Target, proteasome assembly chaperone 4: MERPAAAGGGDVSLHNFSARLWEQLVHFHVMRLTDSLFLWVGATPHLRNLAVAMCTRYDSIPLSTALLGDTSDTMSTGLAQRLARKTSKQVFVSYNLPNTSSSFELLVESRIKEEMQAFPEKF

Starting nanobody, numbered sequentially rather than by an antibody scheme: QWQLVESGGGLVQAGGSLRLSCTASGFALEDYLNGWYRQTAGNEREWVAFILSEVLTVYADSVKGRFTISRDNAKNTVYLQMNSLKPEDTAVYYCAAHSYISFSLSWGQGTPVTVSS

Predicted structure:
């Protein structure tokens, strides 16, 4: 069965892509909604962390909070905040790669931004 | 063998309620993006709701406030509680599981819902 077309009130778009970053194959899943964006990042099917961020009309710095996962996960919240600033959308991020270095996390974020430039309609 | 099986459809009067169920076998629903779609005769399949986690659900505008998606991981089952049903909600409802990793998608067979005025 082929992927179904997204339709109906509250338009939705699903987009998957993958990249090898250093020794790690990383998978990305993007769900675009009218005013929101959900991004899943991981290596195996698992959703352990979830954070949300949004810009307010009064502040340029997005507010972010963790919804799932332990307090040691700063990548989901940080990435959500930075993407909310970039897109001006409410952004949910689920980062599911354990114990990654800050250098590696920069590669992950850079790959996401490259995809946003190549396929802006998917974000 | 991997399967999704929908149930719970039927005939109901406008203003009524139905709860649809979708049980997966061969894979764990919690490892996938779960959703409901619906299709009326002669039209494209329409997205209704997704559950991304127990704390994150999203809905099409046409069903917000009336429909609730939920999941019971122990039963490997996703539900769609449909309240305040309208004749416009008449459709075949399909459960779907979308991979986070690839473009693969699994569908159920569909469960018909008819809402009479």
């Amino acid at each position: 069965m082929e992927r179904p077309a997204a339709a109906g009130g509250g338009d939705v778009s699903l987009h998957n892509f993958s990249a090898r970053l250093w020794e790690q194959l990383v998978h990305f899943h993007v769900m675009r909604l009218t005013d929101s964006l959900f991004l899943w990042v991981g290596a195996t099917p698992h959703l352990r962390n979830l954070a949300v961020a949004m810009c307010t009309r009064y502040d340029s710095i997005p507010l972010s909070t963790a919804l799932l996962g332990d307090t040691s996960d700063t990548m989901s919240t940080g990435l959500a905040q930075r993407l909310a600033r970039k897109t001006s959308k409410q952004v949910f991020v689920s980062y599911n790669l354990p114990n990654t270095s800050s250098s590696f996390e920069l590669l992950v974020e850079s790959r996401i931004k490259e995809e946003m430039q190549a396929f802006p309609e998917k974000f | 063998q991997w399967q999704l099986v929908e149930s719970g459809g039927g005939l109901v009067q406008a203003g009524g309620s139905l709860r649809l169920s979708c049980t997966a076998s061969g894979f764990a629903l919690e490892d996938y993006l779960n959703g409901w779609y619906r299709q009326t005769a002669g039209n494209e399949r329409e997205w209704v709701a997704f559950i991304l986690s127990e704390v994150l659900t999203v809905y099409a505008d046409s069903v917000k406030g009336r429909f609730t998606i939920s999941r019971d991981n122990a039963k490997n089952t996703v539900y769609l509680q449909m309240n305040s049903l309208k004749p416009e909600d008449t459709a075949v409802y399909y459960c779907a599981a979308h991979s986070y990793i690839s473009f693969s998608l699994s569908w159920g067979q569909g469960t018909p819902v008819t809402v009479s005025s």

Every structure and outcome here is a computed prediction, with no assay behind it.

## Mutant 1: S53→L, L56→G

Both substitutions fall in CDR2, where S53 grazes target L47, L50 and L68, and L56 rests against target F38, L50 and F92. Owing to the pair, the predicted complex weakens greatly, and the starting design remains the running best. No reliable binding arrangement emerges. Glycine plausibly leaves a hydrophobic patch uncovered, although the added bulk at position 53 may also contribute.

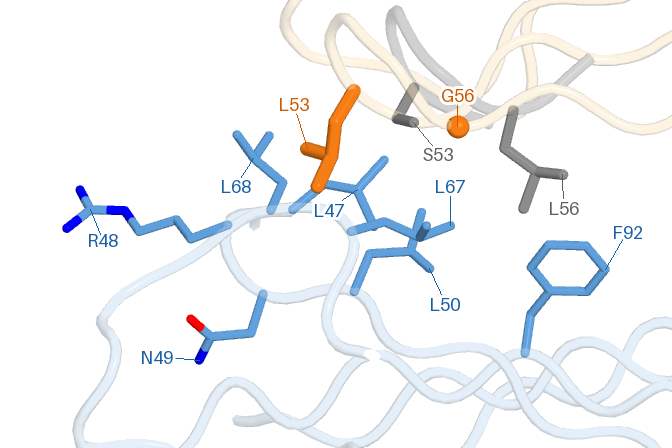
S53→L and L56→G near target L50, L68 and F92, with old side chains gray, new ones orange and target residues blue. These views use one predicted model apiece and draw its polar contacts as dashes; the discussion ignores those that don't recur across predictions.

## Mutant 2: Y100→R

In CDR3, Y100 lies against target H29, F38 and W40 and makes a backbone hydrogen bond to target N16. Y100→R is likely a major setback for predicted binding and is dropped. The nanobody can no longer be placed with confidence. A flexible, charged side chain is presumably a poor replacement for a ring among these aromatic residues.

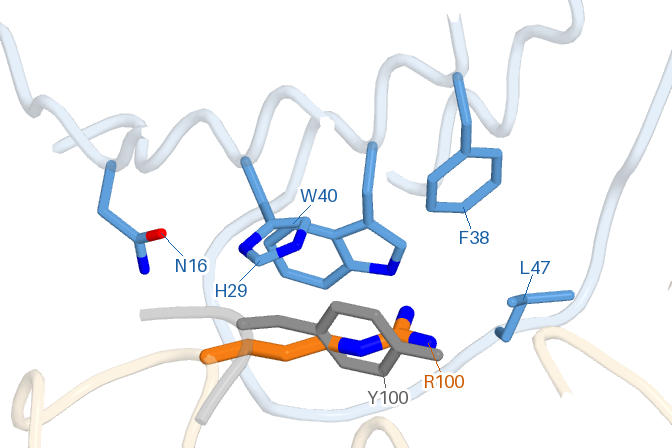
Y100→R laid onto the earlier pose, beside target H29, F38 and W40.

## Mutant 3: D31→T, F103→Q

D31 in CDR1 touches target P45, while F103 in CDR3 contacts target R3, H15 and N16. As far as predicted binding goes, the pair is beneficial, and both substitutions enter the running best. T31 still touches P45, and Q103 hydrogen-bonds to the N16 backbone, though binder D61 loses its bond to target G10. A polar residue may suit the surroundings of position 103 better, but this comparison cannot divide the credit.

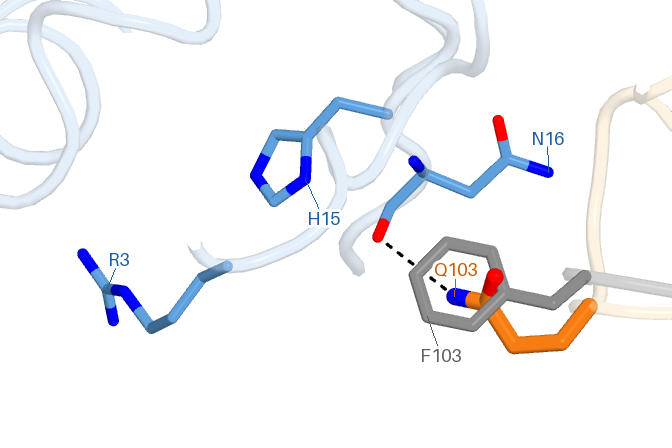
F103→Q beside target R3, H15 and N16.

## Mutant 4: L56→F

Binder L56 sits on the hydrophobic patch formed by target F38, L50 and F92. Against the target, the L56→F form is predicted to perform far worse than the running best, and it is set aside. Phenylalanine reaches the same three residues, but the nanobody shifts. With these neighbors, the larger ring may fit only by disturbing the rest of the interface.

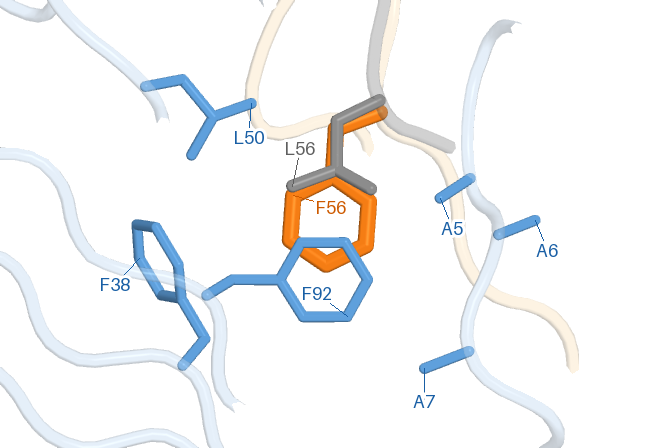
L56→F among target F38, L50 and F92.

## Mutant 5: T31→D, Y100→L

In the running best, T31 touches target P45, and Y100 leans on target H29 and W40. With these substitutions, computed binding goes down, so the pair is not kept. D31 retains P45, while L100 contacts H29, W40 and P45 and makes a backbone hydrogen bond to target N16. Binder L33 also moves from target L14 and M31 to H29 and F38. Removing the tyrosine ring may rearrange the nearby packing, though its effect is not isolated.

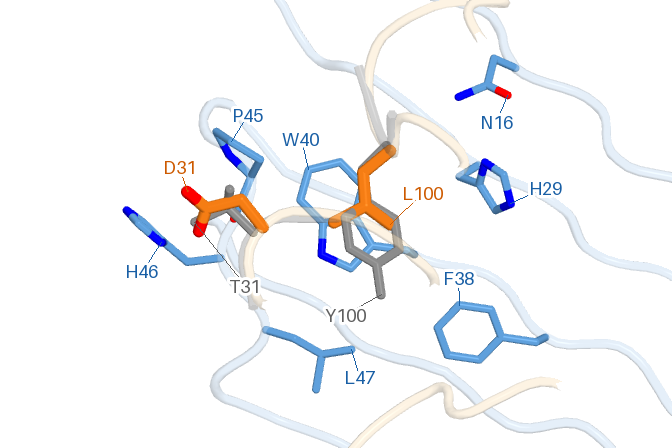
Y100→L and T31→D with target H29, W40 and P45.

## Mutant 6: T31→A, L33→E

In CDR1, T31 meets target P45, and L33 lies against target L14 and M31. The prediction for this pair is a much worse binder, and neither substitution is retained. No dependable pose is found. The likelier culprit is a glutamate charge placed against two nonpolar side chains, although alanine's share is unknown.

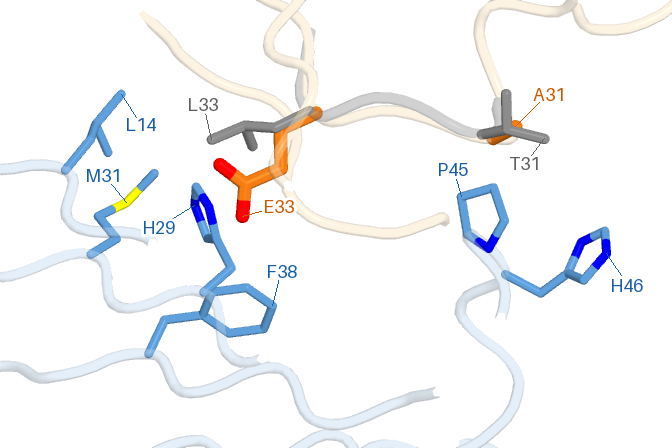
L33→E and T31→A laid onto the earlier pose, near target L14, M31 and P45.

## Mutant 7: F50→L, Y100→N

F50 in CDR2 covers target V12, L14 and M31, and Y100 in CDR3 contacts target H29 and W40. Owing to these substitutions, the modelled complex weakens sharply, leaving the running best unchanged. The nanobody's placement becomes uncertain. Removing two aromatic rings probably costs substantial buried surface, but the loss cannot be assigned to either alone.

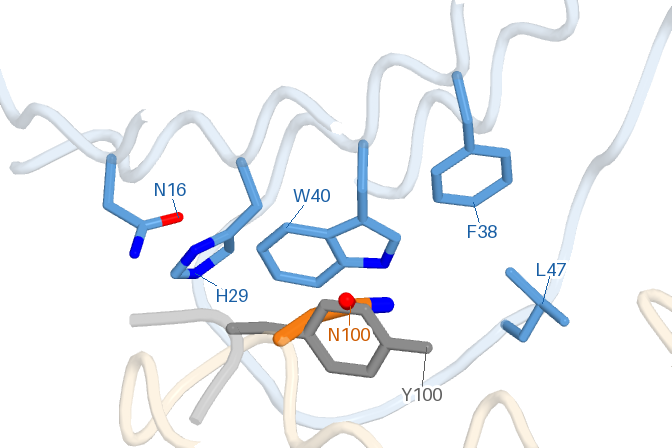
Y100→N beside target H29, F38 and W40.

## Mutant 8: Y100→V

Here binder Y100, which rests on target H29 and W40, changes alone. Y100→V is predicted to be a severe setback and is discarded. There is no trustworthy pose from which to read contacts. Hydrophobicity alone seems insufficient, since short, branched valine cannot offer the reach or flat face of tyrosine.

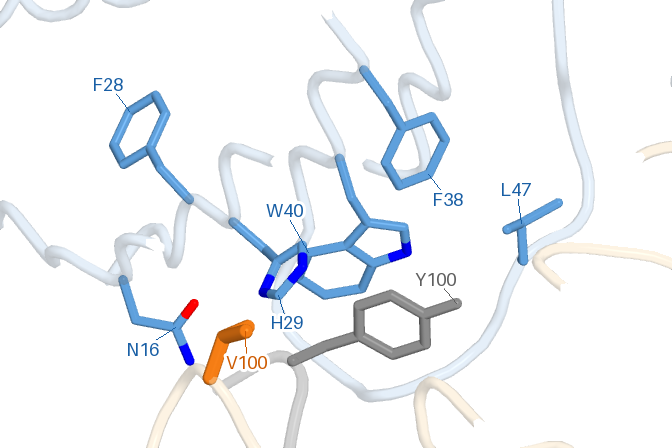
Y100→V laid onto the earlier pose, near target H29, F38 and W40.

## Mutant 9: L56→W

Tryptophan replaces the CDR2 leucine that meets target F38, L50 and F92. As far as computed binding goes, L56→W is highly detrimental, so leucine stays. The nanobody finds no convincing seat on the target. The indole ring suits a hydrophobic patch chemically, but is probably too large for the space.

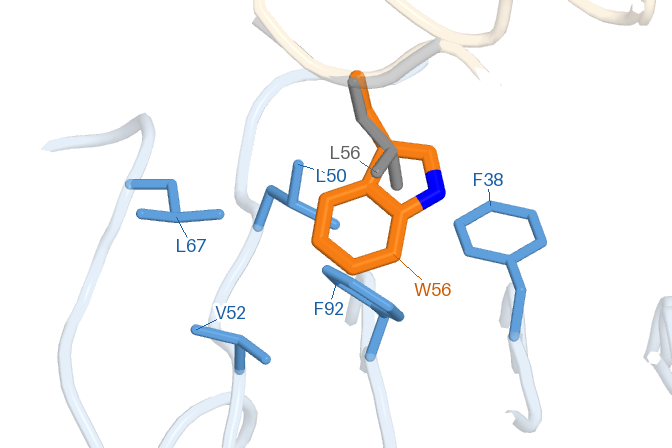
L56→W laid onto the earlier pose, near target F38, L50 and F92.

## Mutant 10: T31→D, Q103→S

Binder T31 touches target P45, and binder Q103 hydrogen-bonds to the backbone of target N16. This form is predicted to perform better than the running best and takes its place. D31 keeps the P45 contact, while S103 only brushes target E2 and N16. Binder W47 gains target D11, and binder S99 loses its backbone bond to N16.

With aspartate restored, F103→S is the only difference from the start, so it accounts for the net gain over that design. A small side chain may let CDR3 settle more easily, though the contacts offer no clear explanation.

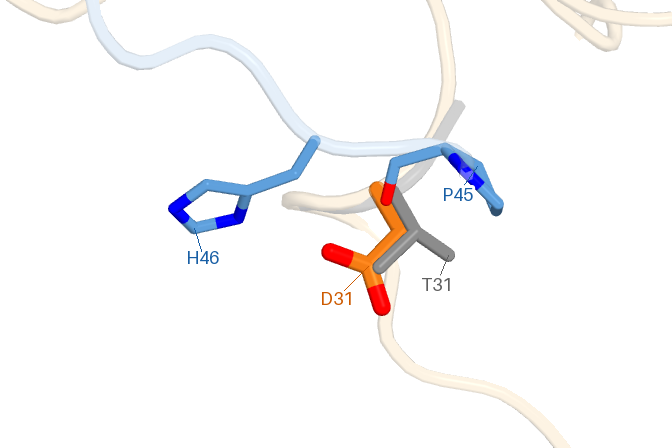
T31→D beside target P45 and H46.

## Mutant 11: S103→N

Binder S103 makes only glancing contact with target E2 and N16. With S103→N, predicted binding goes down steeply, and serine is kept. Asparagine hydrogen-bonds to N16 and presses against it and target H29, but the nanobody shifts. Binder D31, F50 and L52 lose target P45, L14 and M31, respectively. The new local bond appears to come at the expense of packing elsewhere.

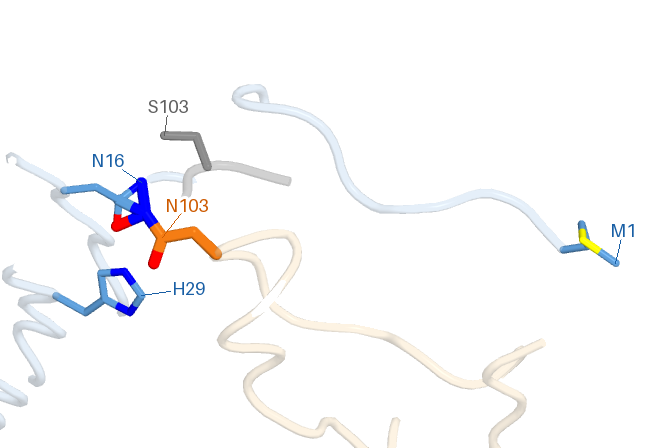
S103→N with target M1, N16 and H29.

## Mutant 12: L56→F, V58→W

In CDR2, L56 now contacts target L50 and F92, and V58 touches target L33. The computed verdict is a probably neutral change, and the running best stands. F56 adds target L67, and W58 adds target M31 and F92. Binder L52 trades M31 for target L47 and L50, binder V55 loses target L68, and binder D31 bonds to target H46. Gains and losses may cancel. Compared with mutant 4, this suggests that tolerance for F56 depends on the surrounding sequence.

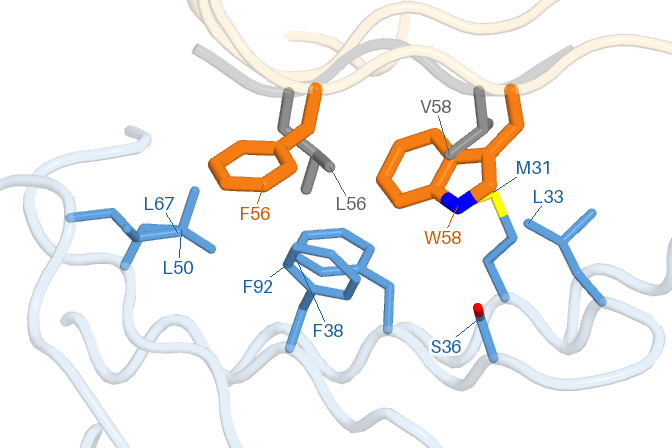
L56→F and V58→W near target M31, L33, L50, L67 and F92.

## Mutant 13: E54→P, Y100→L

E54 in CDR2 skims target L68, while binder Y100 contacts target H29, F38 and W40 and forms a backbone bond to N16. Owing to the pair, the predicted complex weakens, and both are left behind. P54 settles against L68. L100 keeps the bond and gains target P45 and L47, but misses F38. Binder L33 swaps target L14 and M31 for H29, and binder F50 also loses L14. The resemblance to mutant 5 points toward the leucine without clearing the proline.

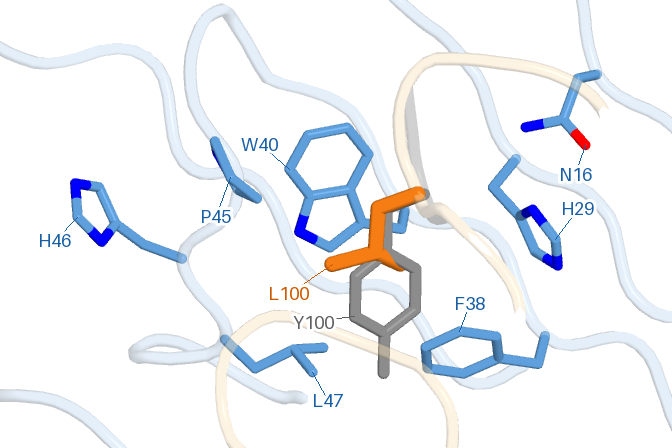
Y100→L among target H29, F38, W40, P45 and L47.

## Mutant 14: F50→D

Binder F50 spans the nonpolar side chains of target V12, L14 and M31. F50→D is likely a large setback for modelled binding and is not adopted. The nanobody takes a different pose, with D50 just grazing target L106. Burying a short, charged group at the original site would presumably cost hydration while replacing little of the ring's packing.

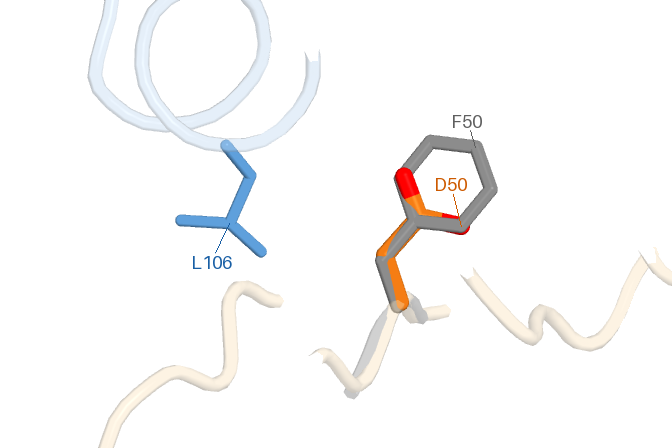
F50→D near target L106, with the old binder laid onto the new pose.

## Mutant 15: L105→T

L105 in CDR3 lightly brushes target E2, R3 and P4. As far as predicted binding goes, L105→T is beneficial, and it joins S103 in the running best. Threonine makes no persistent target contact, while binder D31 gains a hydrogen bond to target H46. A smaller, polar residue may suit this edge of the interface, but any benefit appears indirect.

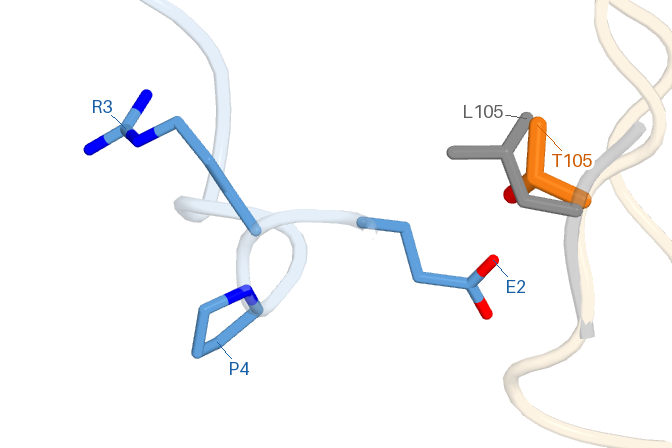
L105→T near target E2, R3 and P4.

## Mutant 16: D31→Y, L56→I

Binder D31 touches target P45 and bonds to H46, while binder L56 rests on target L50 and F92. Against the target, this form is expected to perform far worse than the running best, and it is dropped. Y31 scarcely reaches P45 or H46. I56 keeps leucine's partners and adds target L67, and binder S99 gains a backbone bond to target H29. Losing the aspartate's contacts is a plausible cause, though isoleucine's branching could also matter.

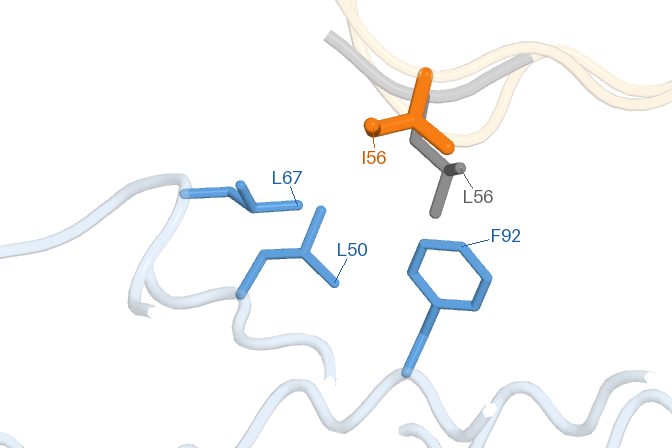
L56→I beside target L50, L67 and F92.

## Mutant 17: S53→R, S102→I

S53 in CDR2 sits at the fringe of target L47, L50 and L68, and S102 in CDR3 makes a backbone hydrogen bond to target N16. With this pair, computed binding falls sharply, so both serines stay. The pose is too uncertain to interpret. Arginine may bring bulk and charge to a leucine cluster, or isoleucine may disturb the CDR3 backbone.

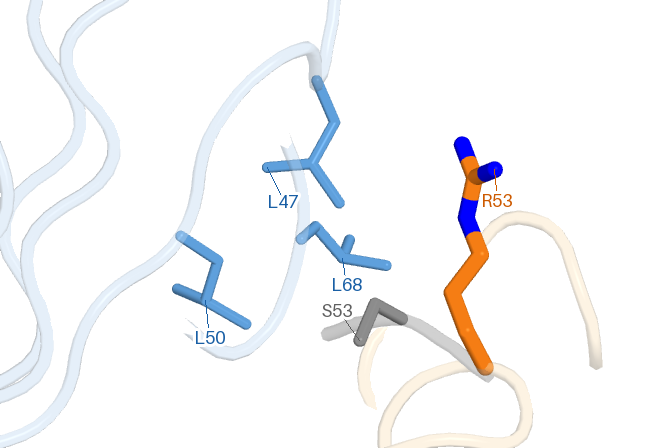
S53→R near target L47, L50 and L68.

## Mutant 18: L33→I, L52→Y

Binder L33 contacts target L14 and M31, and binder L52 contacts target M31 and F38. The prediction marks this as probably neutral, and the running best is retained. The nanobody shifts, moving I33 onto target H29. Y52 keeps leucine's partners, adds target H29 and L47, and hydrogen-bonds to H29. Other packing is gained, but binder D31 and I101 lose their bonds to target H46 and H27, and binder Y100 leaves F38. The exchange appears roughly even.

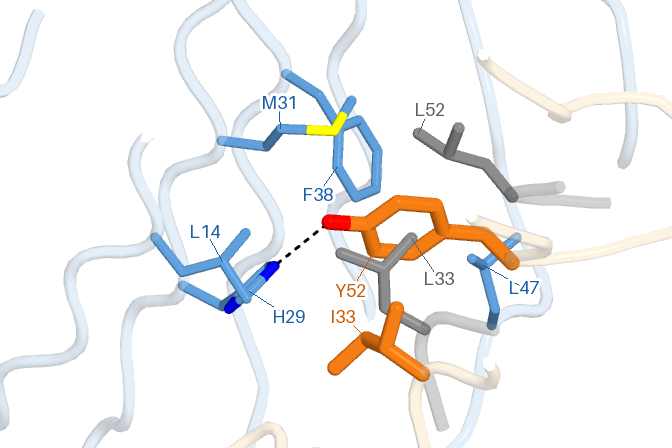
L52→Y and L33→I with target L14, H29, M31, F38 and L47.

## Mutant 19: Y100→L, S103→T

Binder Y100 lies against target H29, F38 and W40 and has a backbone bond to target N16, which binder S103 only skims. Owing to these substitutions, the predicted complex weakens greatly, and neither is kept. L100 preserves the bond but exchanges F38 for target P45, while T103 remains marginal. Binder L33 and S99 both gain contact with H29. The missing ring probably contributes, but the contacts do not explain why this drop exceeds those of the other L100 mutants.

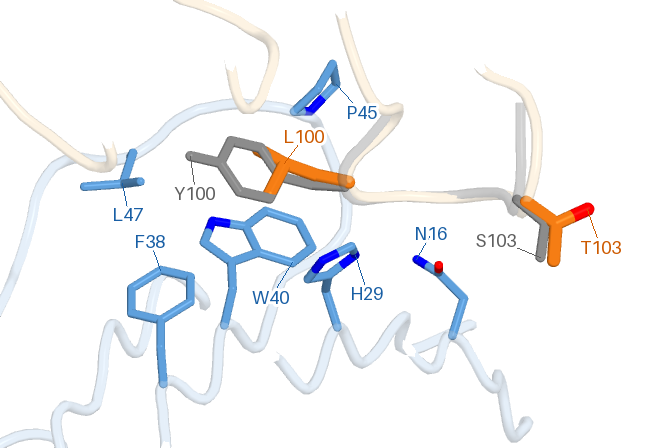
Y100→L and S103→T near target N16, H29, F38, W40 and P45.

## The overall best and what the target favors

Mutant 15, carrying F103→S and L105→T, is the overall best. Its interface is modelled with confidence, and it is predicted to bind far better than the start.

Its sequence: QWQLVESGGGLVQAGGSLRLSCTASGFALEDYLNGWYRQTAGNEREWVAFILSEVLTVYADSVKGRFTISRDNAKNTVYLQMNSLKPEDTAVYYCAAHSYISSSTSWGQGTPVTVSS

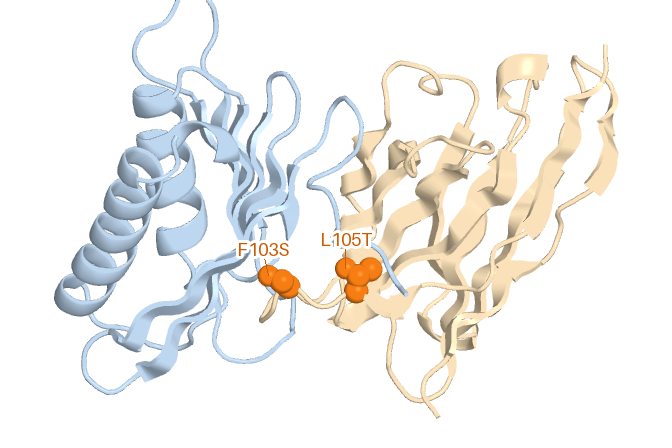
The final complex, with the target pale blue, the binder pale orange and the side chains from F103→S and L105→T as orange spheres.

The predictions favor hydrophobic cover over the target's strands. Binder F50 and L33 share target L14 and M31, flanked by binder W47, L52 and H98. Keep the ring at 50 and a nonpolar residue at 33, and avoid acids there, although only F50→D is tested alone. At binder position 56, leucine is the safest match for target L50 and F92. Tryptophan fares badly, and phenylalanine breaks even only in the mutant that also carries W58.

In CDR3, the predictions favor tyrosine at 100 against target H29, F38 and W40. Every mutant with arginine, asparagine, valine or leucine there ranks lower. Preserve the backbone hydrogen bonds from binder S99, Y100 and S102 to target N16, and from binder I101 to target H27.

At the margins, the predictions favor small polar side chains: serine at 103 and threonine at 105, with aspartate at 31 reaching target P45 and H46. Avoid asparagine at 103, and be cautious about bulk at 31, 53 and 102, where the evidence comes only from paired substitutions. Weigh any added contact against the packing it displaces.